# Working a minibinder against a bacterial nucleotidyltransferase domain, edit by edit

The target is a polymerase nucleotidyl transferase domain-containing protein from Bacteria, and the sequence below may be just one domain of it. Proteins of this family transfer nucleotides onto other molecules.

Target sequence: MSELRARTEAELKTILDELVNNVQPIFGESLKKVILFGSYARGDFDAESDIDVMLLVNEDEAELNKYSDTLSDLLVLIDLKYDVLIADIVQDYSKFNKFINVLPFYQHVQNEGVVIYEQ

The binder is a 67-residue minibinder that docks with its second and third helices.

Starting binder: SEEEVEEIIAELERMVQQDPDPDLTRVRKLLQKLKQFAVDGDDPDIWEKYKEFSKQFREILRRLREQ

Computed backbone of the complex, before any changes:
């Protein structure tokens, strides 16, 4: 019961607010949008469900690796604090917009996703 | 690349299945990379490996939280 209640709407909001507040200084002006998707966005999550988030960053795909260490350090701390796993995708914002009508995965994220941050 | 994916999988196997005290930041970094490859390639075999390693990583996190 505790794990399911730890991932209620109120607890999810707390976790996602902390995520957004801490990723903004990492990416600065480049962070354009954060989308919650997957089972938590659909509402059919269980105790083993990851929290799926897409971070849309306005930089070339080749440049996104520079954030990897800092983001991983942050997300480990959040994962431990809340007993969750945040399963992130860091995605080139222009590529997402360009291929949104072509790639089934991007369509799924757009269709079921909940925008939790937008610049 | 396929070679890069194979290297990530081998290192994740070592870290989450064999190392009693793995570097959590590095495991998480490798998981994120593997997920990115699964998404970019739309490859169900990579998705299956990602999900397997994610469950193992979450068990490691749970053990650490209980300490």
């Amino acid at each position: 019961m505790s794990e399911l209640r730890a991932r209620t709407e109120a607890e999810l909001k707390t976790i996602l607010d902390e995520l957004v507040n801490n990723v903004q200084p990492i990416f600065g002006e480049s962070l354009k949008k954060v989308i919650l998707f997957g089972s938590y966005a659909r509402g059919d999550f269980d105790a083993e469900s990851d929290i799926d988030v897409m971070l849309l960053v306005n930089e070339d795909e080749a440049e996104l690796n520079k954030y990897s260490d800092t983001l991983s350090d942050l997300l480990v701390l959040i994962d431990l604090k809340y007993d969750v796993l945040i399963a992130d995708i860091v995605q080139d914002y222009s590529k997402f917009n360009k291929f949104i009508n072509v790639l089934p995965f991007y369509q799924h994220v757009q269709n079921e996703g909940v925008v939790i941050y937008e610049q | 690349s396929e070679e890069e994916v194979e290297e990530i999988i081998a290192e994740l196997e070592r870290m989450v299945q064999q190392d009693p005290d793995p570097d959590l930041t590095r495991v998480r970094k490798l998981l994120q990379k593997l997920k990115q490859f699964a998404v970019d390639g739309d490859d169900p075999d990579i998705w299956e490996k990602y999900k397997e390693f994610s469950k193992q990583f979450r068990e490691i996190l749970r053990r650490l939280r209980e300490q």

The site centers on a target helix running from S68 to K81, next to strand residues L85 to Q91. The target's M1 to L4, A47 to D50, D52, D83 and L103 to Y106 fill in the edges. It is a mixed surface: acidic residues (D50, D52, D69, D73, D79, D83, D88) sit among greasy ones (V76, L80, L85, I89, F105).

In the starting design, binder helix 2 supplied R28, K29 and K35 to the acidic residues, while helix 3 placed F57 and L61 on the greasy ones. Every structure here, and every gain, loss or tie, is a computational estimate, not a measurement. Each round edited the best design so far, which I call the incumbent.

## 1. Positions 25 and 40

The edits were T to S at position 25 and D to W at position 40, both on binder helix 2. T25 lay against the target's S72 and D73 and hydrogen-bonded to D73. D40 sat near the target's E61, an unfavorable pairing of like charges.

The predicted interface with both edits was likely better than the starting design's, so both were carried forward. S25 kept its bond to D73 and added hydrogen bonds to S72, while W40 lay against the target's F105. A plausible reason is that an aromatic ring suits F105 better than an acid facing E61, but the pair was tested together, so neither edit can claim the gain.

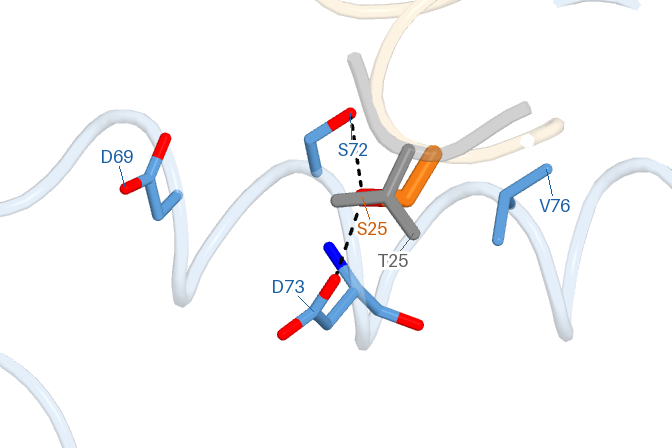
Close-up of T to S at position 25, with the old side chain in gray, the new one in orange and the target's D69, S72, D73 and V76 in blue. Dashes in these pictures mark polar contacts in a single prediction; a bond that most other predictions lack is treated as absent in the text.

## 2. Position 29

The edit was K to E at position 29, on helix 2. K29 formed a salt bridge with the target's D69, and its own backbone hydrogen-bonded to S72.

Computed binding call: heavily weakened relative to the incumbent, which stayed as it was. E29 had no lasting contact with the target, and the whole binder settled in a different pose. The likely reason is charge, since an acid here would face an already acidic stretch of the target.

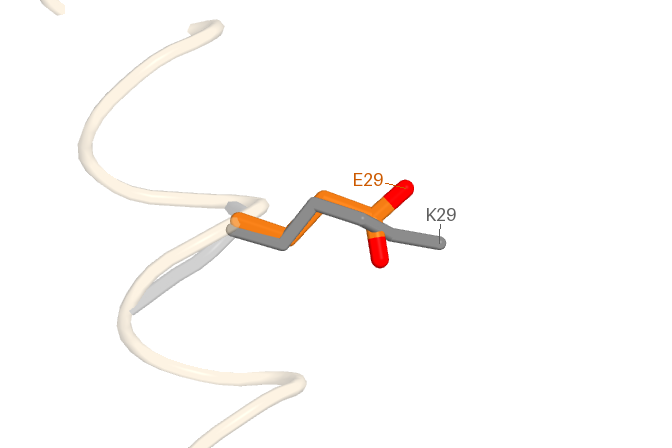
Close-up of K to E at position 29, with the old binder laid onto the new pose and no target residue close enough to be drawn.

## 3. Positions 29 and 58

K to E at position 29 came up again, now joined by R to F at position 58 on helix 3. K29 had the contacts just described, and R58 rested against the target's V84 and L85.

Per the model, the pair probably lowered affinity for the target, and the incumbent stood. E29 again found no partner and the pose shifted again, while F58 nestled against the target's D79, L80 and L85. The predicted loss was smaller than with E29 alone, perhaps because the phenylalanine recovered some greasy contact.

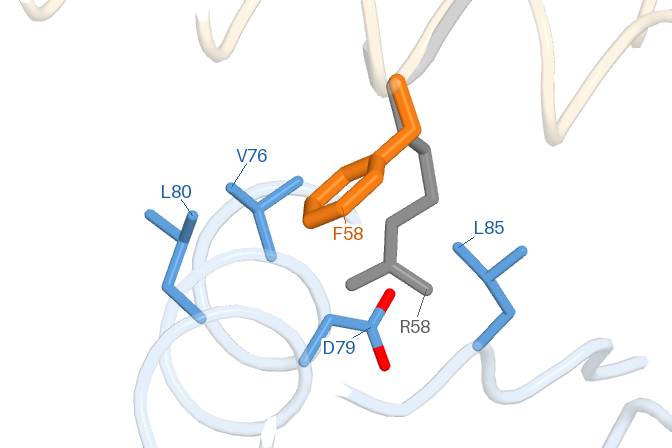
Close-up of R to F at position 58, with the old binder laid onto the new pose and the target's V76, D79, L80 and L85 shown.

## 4. Positions 28 and 65

The edits were R to L at position 28 and R to Y at position 65. R28, on helix 2, bridged the target's D79 and D88, hydrogen-bonded to the backbone of I86 and lay over L75 and V76. R65, near the end of helix 3, hydrogen-bonded to the backbone of L80 and K81 and touched D83.

The predicted interface was likely much worse than the incumbent's, so neither edit was kept. The model could not place this variant reliably, so there are no new contacts to read. Leucine has nothing polar to offer D79 or D88, which may be part of it, but the two edits can't be separated.

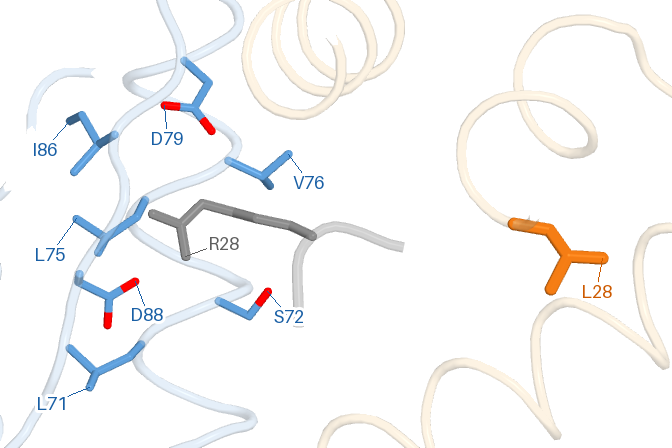
Close-up of R to L at position 28, with the variant laid onto the earlier design's pose and the target's L71, S72, L75, V76, D79, I86 and D88 shown.

## 5. Positions 58 and 61

The edits were R to H at position 58 and L to M at position 61, both on helix 3. R58 rested against the target's V84 and L85, and L61 against D79 and L80.

Computed binding call: about unchanged relative to the incumbent, which was kept. H58 touched the target's L4 and V84 and hydrogen-bonded to D83, while M61 held the same neighbors as L61. Methionine is also nonpolar and similar in size, which probably explains why its contacts carried over.

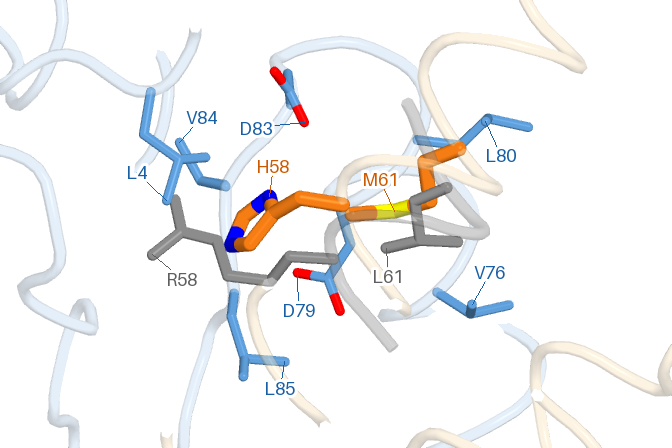
Close-up of R to H at position 58 and L to M at position 61, near the target's L4, V76, D79, L80, D83, V84 and L85.

## 6. Positions 28 and 61

R to L at position 28 returned, this time with L to E at position 61. R28 still held the target's D79 and D88, and L61 still covered D79 and L80.

Per the model, this pair probably lowered affinity for the target by a wide margin, and the incumbent stayed. Once more the variant had no dependable placement. An acid at position 61 would sit beside the target's D79 and greasy L80, a poor match for both, though L28 may share the blame.

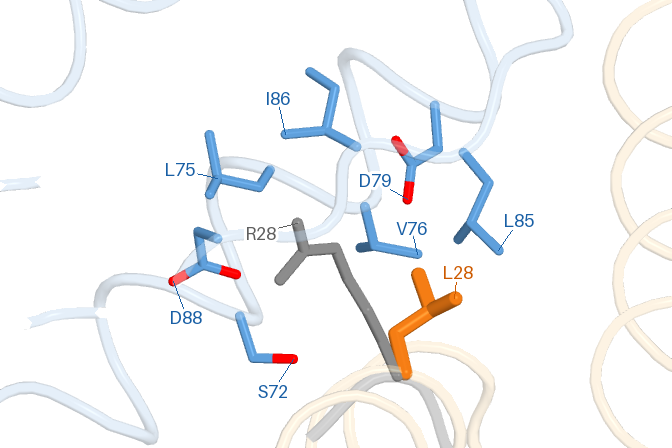
Close-up of R to L at position 28, with the variant laid onto the earlier design's pose and the target's S72, L75, V76, D79, L85, I86 and D88 shown.

## 7. Positions 32 and 50

The edits were Q to E at position 32 on helix 2 and Y to K at position 50 on helix 3. Q32 lay against the target's A87. The binder's Y50 touched the target's D50 and hydrogen-bonded to it.

The predicted interface was likely far worse than the incumbent's, and both edits were dropped. K50 did form a salt bridge with the target's D50, but the binder's K35 lost its own bridge to that residue. E32 made only a fleeting contact with the target's D88, and repulsion between those two acids is a reasonable suspect.

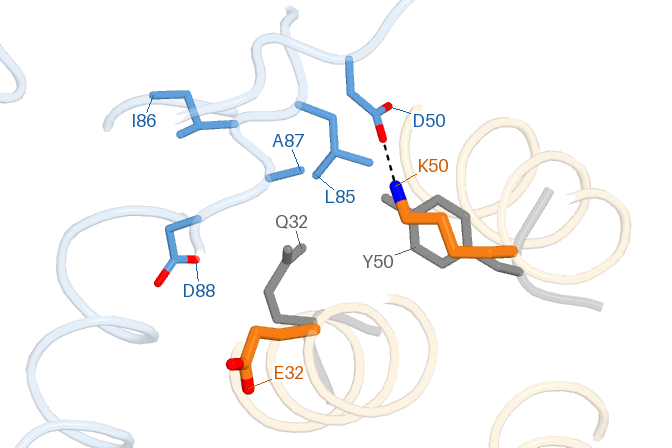
Close-up of Q to E at position 32 and Y to K at position 50, near the target's D50, L85, I86, A87 and D88.

## 8. Positions 28 and 32

The edits were R to Q at position 28 and Q to S at position 32, about one turn apart on helix 2. R28 held its salt bridges to the target's D79 and D88 and its bond to the backbone of I86. Q32 touched A87.

Computed binding call: improved relative to the incumbent, so Q28 and S32 were both carried forward. Q28 stayed over the target's S72, L75 and V76 and hydrogen-bonded to D79 and the backbone of I86. S32 hydrogen-bonded to D88, both side chain and backbone. It seems neutral polar groups can serve these acids without a full charge, but the round doesn't show which edit mattered more.

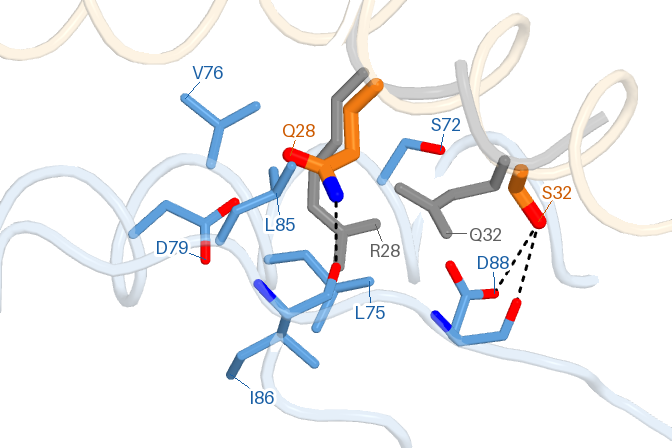
Close-up of R to Q at position 28 and Q to S at position 32, near the target's S72, L75, V76, D79, L85, I86 and D88.

## 9. Positions 33 and 65

The edits were K to Q at position 33 and R to F at position 65. K33 had no lasting contact with the target. R65 hydrogen-bonded to the backbone of the target's L80 and formed a salt bridge with D83.

Per the model, the pair probably lowered affinity for the target severely, and the incumbent stood. Neither Q33 nor F65 held a steady contact, and the binder moved to another pose. Phenylalanine cannot replace arginine's charge or its hydrogen bonds, which likely hurt.

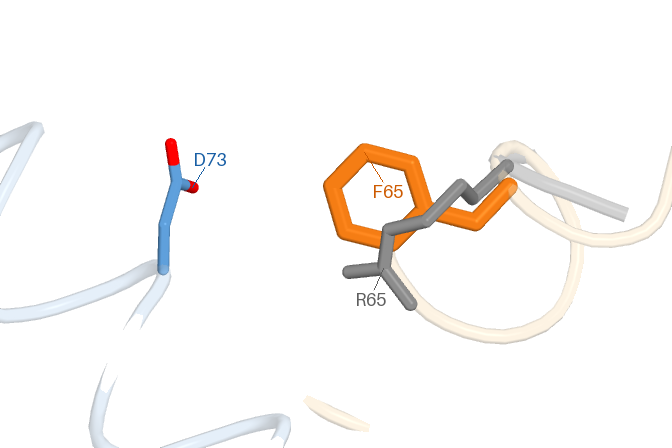
Close-up of R to F at position 65, with the old binder laid onto the new pose and the target's D73 shown.

## 10. Position 29

The edit was K to R at position 29, on its own. K29 lay against the target's S68 and formed a salt bridge with D69.

The predicted interface was likely better than the incumbent's, and R29 was carried forward. It stayed against S68, hydrogen-bonded to the target's S72 and moved its salt bridge to D88. Nearby, Q28 swapped its bonds to D79 and I86 for bonds to S72 and D88. Arginine keeps the positive charge and has more hydrogen-bonding groups than lysine, which probably helped.

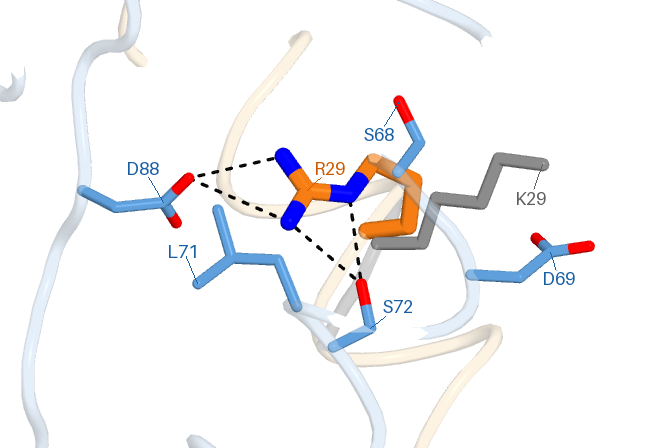
Close-up of K to R at position 29, near the target's S68, D69, L71, S72 and D88.

## 11. Positions 42 and 66

The edits were D to N at position 42, in a loop, and E to N at position 66, near the end of helix 3. D42 had no lasting contact with the target, and E66 hydrogen-bonded to the backbone of the target's S2.

Computed binding call: about unchanged relative to the incumbent, which was retained. N42 still touched nothing, and N66 only grazed S2, probably because its side chain is shorter. That bond to S2 seems to count for little.

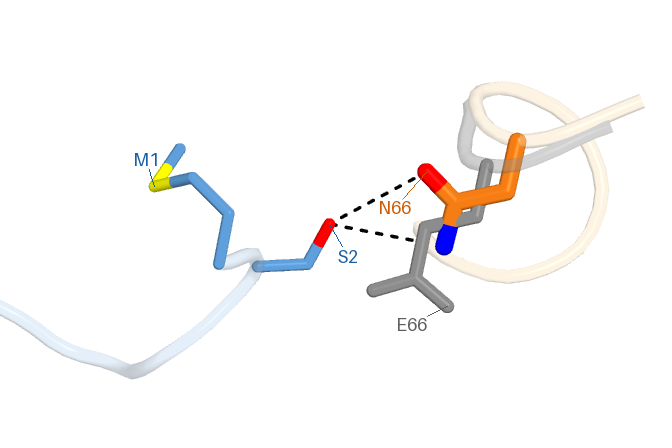
Close-up of E to N at position 66, near the target's M1 and S2.

## 12. Positions 33 and 35

K to Q at position 33 returned, now with K to W at position 35. K33 still touched nothing on the target. K35 bridged the target's D50 and D52 and lay against A87.

Per the model, the pair probably did not alter affinity for the target appreciably, and the incumbent stayed. W35 spread over the target's F37, D52, A87, D88 and I89. The likeliest reading is that new aromatic contact made up for two lost salt bridges.

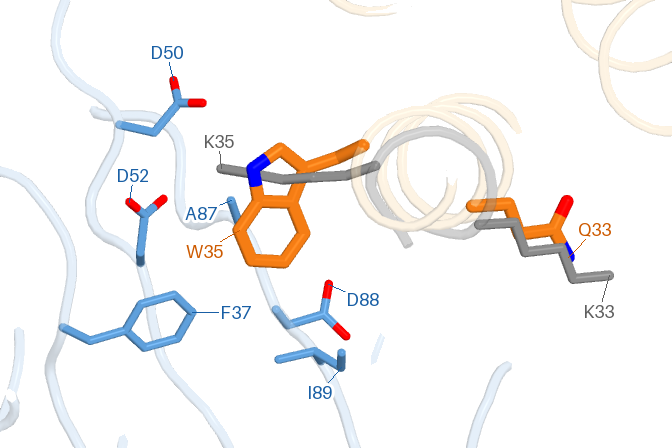
Close-up of K to W at position 35 and K to Q at position 33, near the target's F37, D50, D52, A87, D88 and I89.

## 13. Position 40

The edit was W to D at position 40, which restored the starting residue. W40 by now lay against the target's L103, F105 and Y106.

The predicted interface was likely worse than the incumbent's, so W40 stayed. D40 lost all three neighbors and again sat near the target's E61. Losing aromatic contact and regaining a like-charge clash would both point this way.

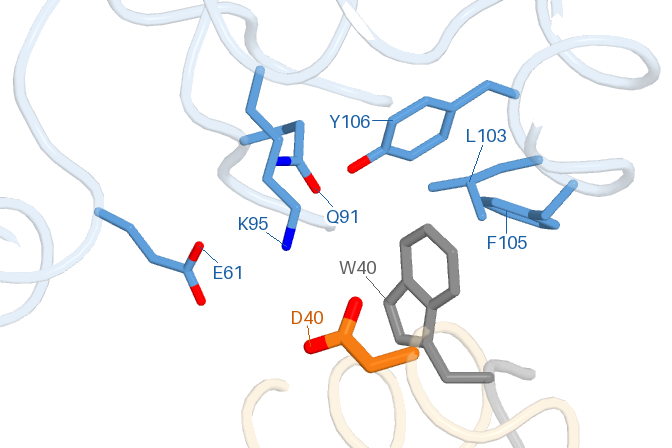
Close-up of W to D at position 40, near the target's E61, Q91, K95, L103, F105 and Y106.

## 14. Positions 47 and 58

The edits were W to F at position 47 and R to K at position 58, both on helix 3. W47 had no lasting contact with the target. R58 lay against the target's L4 and L85 and hydrogen-bonded to the backbone of E48.

Computed binding call: weakened relative to the incumbent, which was kept. K58 held on to L85 and the E48 backbone and gained a salt bridge with the target's D50, but lost L4. These contacts don't clearly explain the drop, and F47 can't be ruled out as a cause.

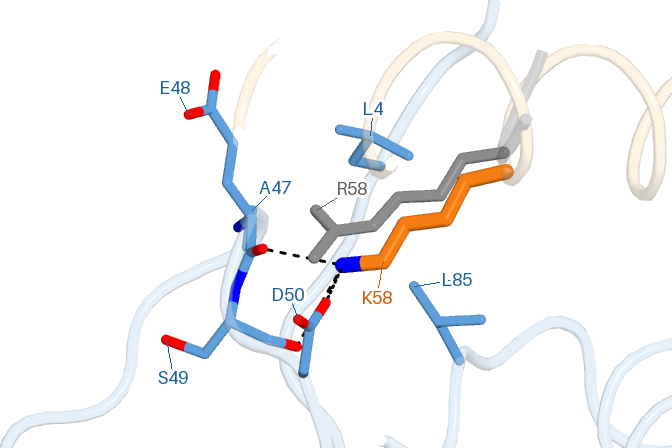
Close-up of R to K at position 58, near the target's L4, A47, E48, S49, D50 and L85.

## 15. Positions 58 and 61

The edits were R to V at position 58 and L to Q at position 61. R58 had the contacts just described, and L61 covered the target's L80.

Per the model, the pair probably lowered affinity for the target, and neither edit was kept. Q61 still touched L80, but V58 reached only L85. Valine is too short and too greasy to replace arginine's bond to E48, a likely part of the loss.

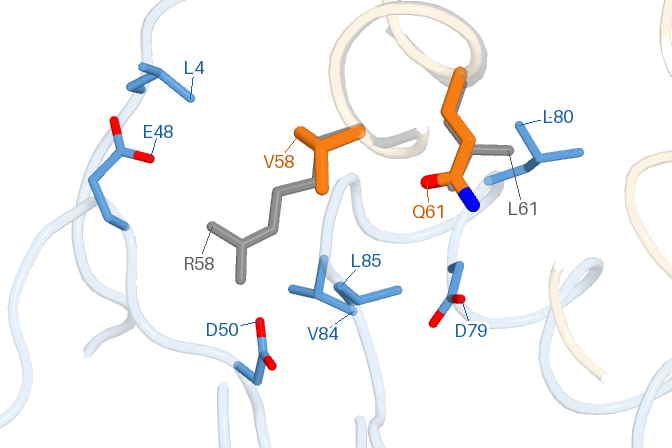
Close-up of R to V at position 58 and L to Q at position 61, near the target's L4, E48, D50, D79, L80, V84 and L85.

## 16. Positions 50 and 65

The edits were Y to G at position 50 and R to L at position 65. The binder's Y50 hydrogen-bonded to the target's D50. R65 hydrogen-bonded to the backbone of L80 and K81 and touched D83.

The predicted interface was likely much worse than the incumbent's, which stood. G50 touched nothing. L65 still lay against the target's L80 and D83, but as a nonpolar side chain it could not make the hydrogen bonds, which probably contributed.

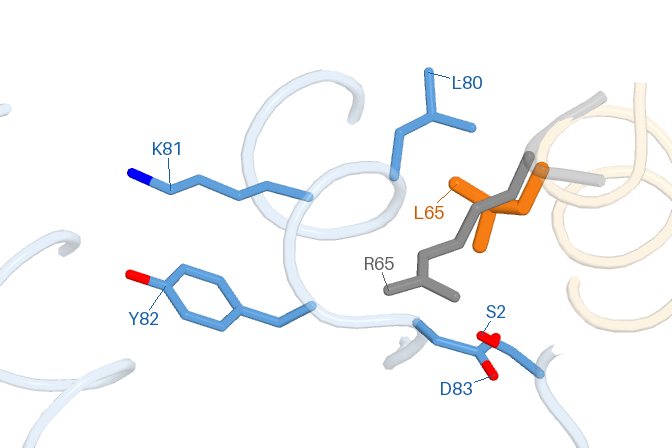
Close-up of R to L at position 65, near the target's S2, L80, K81, Y82 and D83.

## 17. Position 25

The edit was S to L at position 25, alone. S25 sat on the target's S72 and D73 and hydrogen-bonded to D73.

Computed binding call: strongly weakened relative to the incumbent, so S25 stayed. L25 touched S72, D73 and V76, yet the bond to D73 was gone, and S32 lost its bonds to D88. A bulky, greasy side chain was probably a poor fit beside an acid.

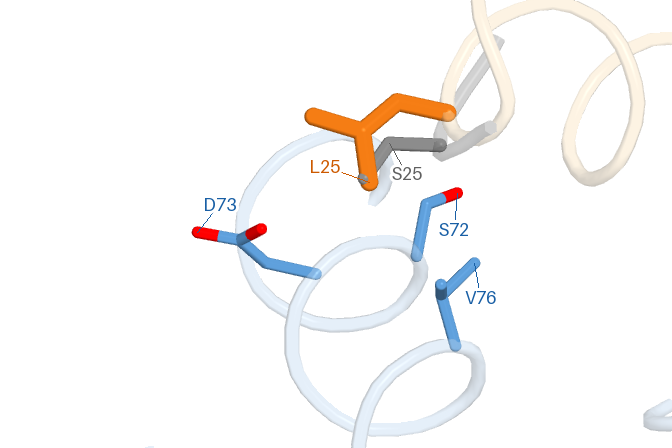
Close-up of S to L at position 25, near the target's S72, D73 and V76.

## 18. Positions 25 and 29

The edits were S to D at position 25 and R to K at position 29. S25 was bonded to the target's D73, and R29 to S72 and D88.

Per the model, the pair probably lowered affinity for the target by a large margin, and the incumbent stayed. Neither new residue kept a steady contact, and the pose changed. Lysine had served at position 29 in earlier incumbents, so D25, facing the target's D73 with like charge, is the stronger suspect, though not a proven one.

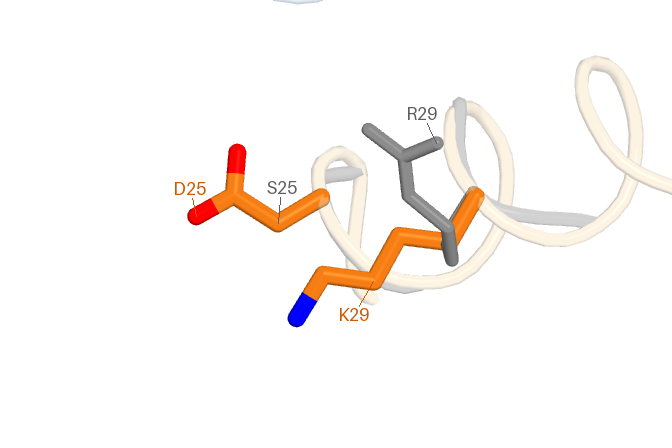
Close-up of R to K at position 29 and S to D at position 25, with the old binder laid onto the new pose and no target residue close enough to be drawn.

## 19. Positions 62 and 65

The edits were R to M at position 62 and R to E at position 65. R62 made only loose contact with the target's S2, L4 and D83, while R65 held the backbone of L80 and K81 and touched D83.

The predicted interface was likely far worse than the incumbent's, and both edits were dropped. The model gave no trustworthy placement. E65 would put an acid next to the target's D83, the likeliest problem, but M62 wasn't tested separately.

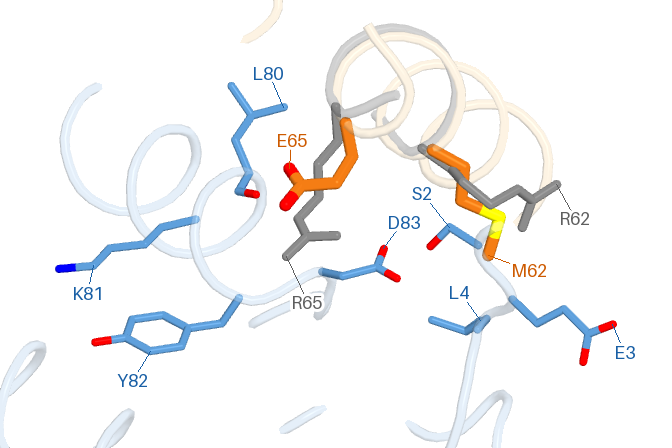
Close-up of R to E at position 65 and R to M at position 62, with the variant laid onto the earlier design's pose and the target's S2, E3, L4, L80, K81, Y82 and D83 shown.

## The design that came out on top

The best design was the incumbent from round 10, which carries S25, Q28, R29, S32 and W40. It is predicted to be far better than the starting binder, with a confidently modelled interface.

Final binder: SEEEVEEIIAELERMVQQDPDPDLSRVQRLLSKLKQFAVWGDDPDIWEKYKEFSKQFREILRRLREQ

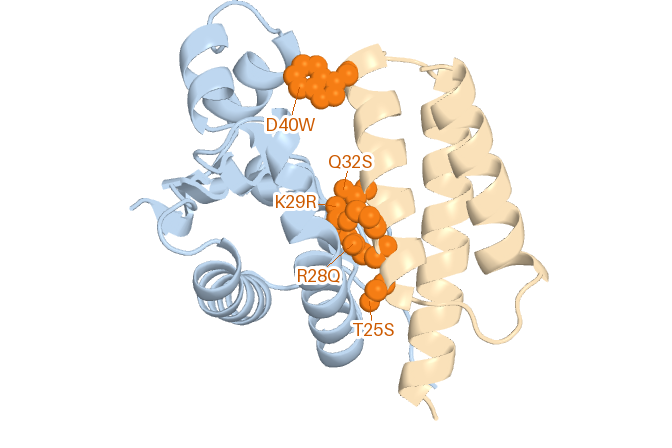
The whole final complex, with the target in pale blue, the binder in pale orange and the side chains that differ from the start as orange spheres.

## What this target wants from a binder

The predictions favor a helix 2 that meets the target's acidic helix and strand with positive or neutral polar groups. Position 29 is the clearest case: arginine beat lysine in a direct swap, and glutamate alone was far worse. Position 25 wants something small and polar. Leucine alone was far worse there, and aspartate failed in company with K29. Glutamine at 28 and serine at 32 look good but arrived together, so their shares are unknown. Leucine at 28 and glutamate at 32 appeared only in losing pairs.

At the edge of the site, position 40 favors a large aromatic against the target's L103, F105 and Y106, as the reversal to aspartate showed.

On helix 3, arginine at 65 looks hard to replace. Tyrosine, phenylalanine, leucine and glutamate all came with large predicted losses, though always beside another edit. Position 61 favors a nonpolar side chain: methionine held even, while glutamine and glutamate sat in losing pairs. At 58, histidine held even alongside M61, and the pairs or combinations containing phenylalanine, lysine or valine did worse, so arginine remains a sensible default. Tyrosine at 50 is worth keeping, since both pairs that replaced it lost badly.

There seems to be freedom at 35, where lysine and tryptophan came out about level, and at 33, 42 and 66.

Above all, avoid adding acids that face the target's D69, D73, D79, D83 or D88, and don't trade a polar contact there for a greasy one just to gain surface.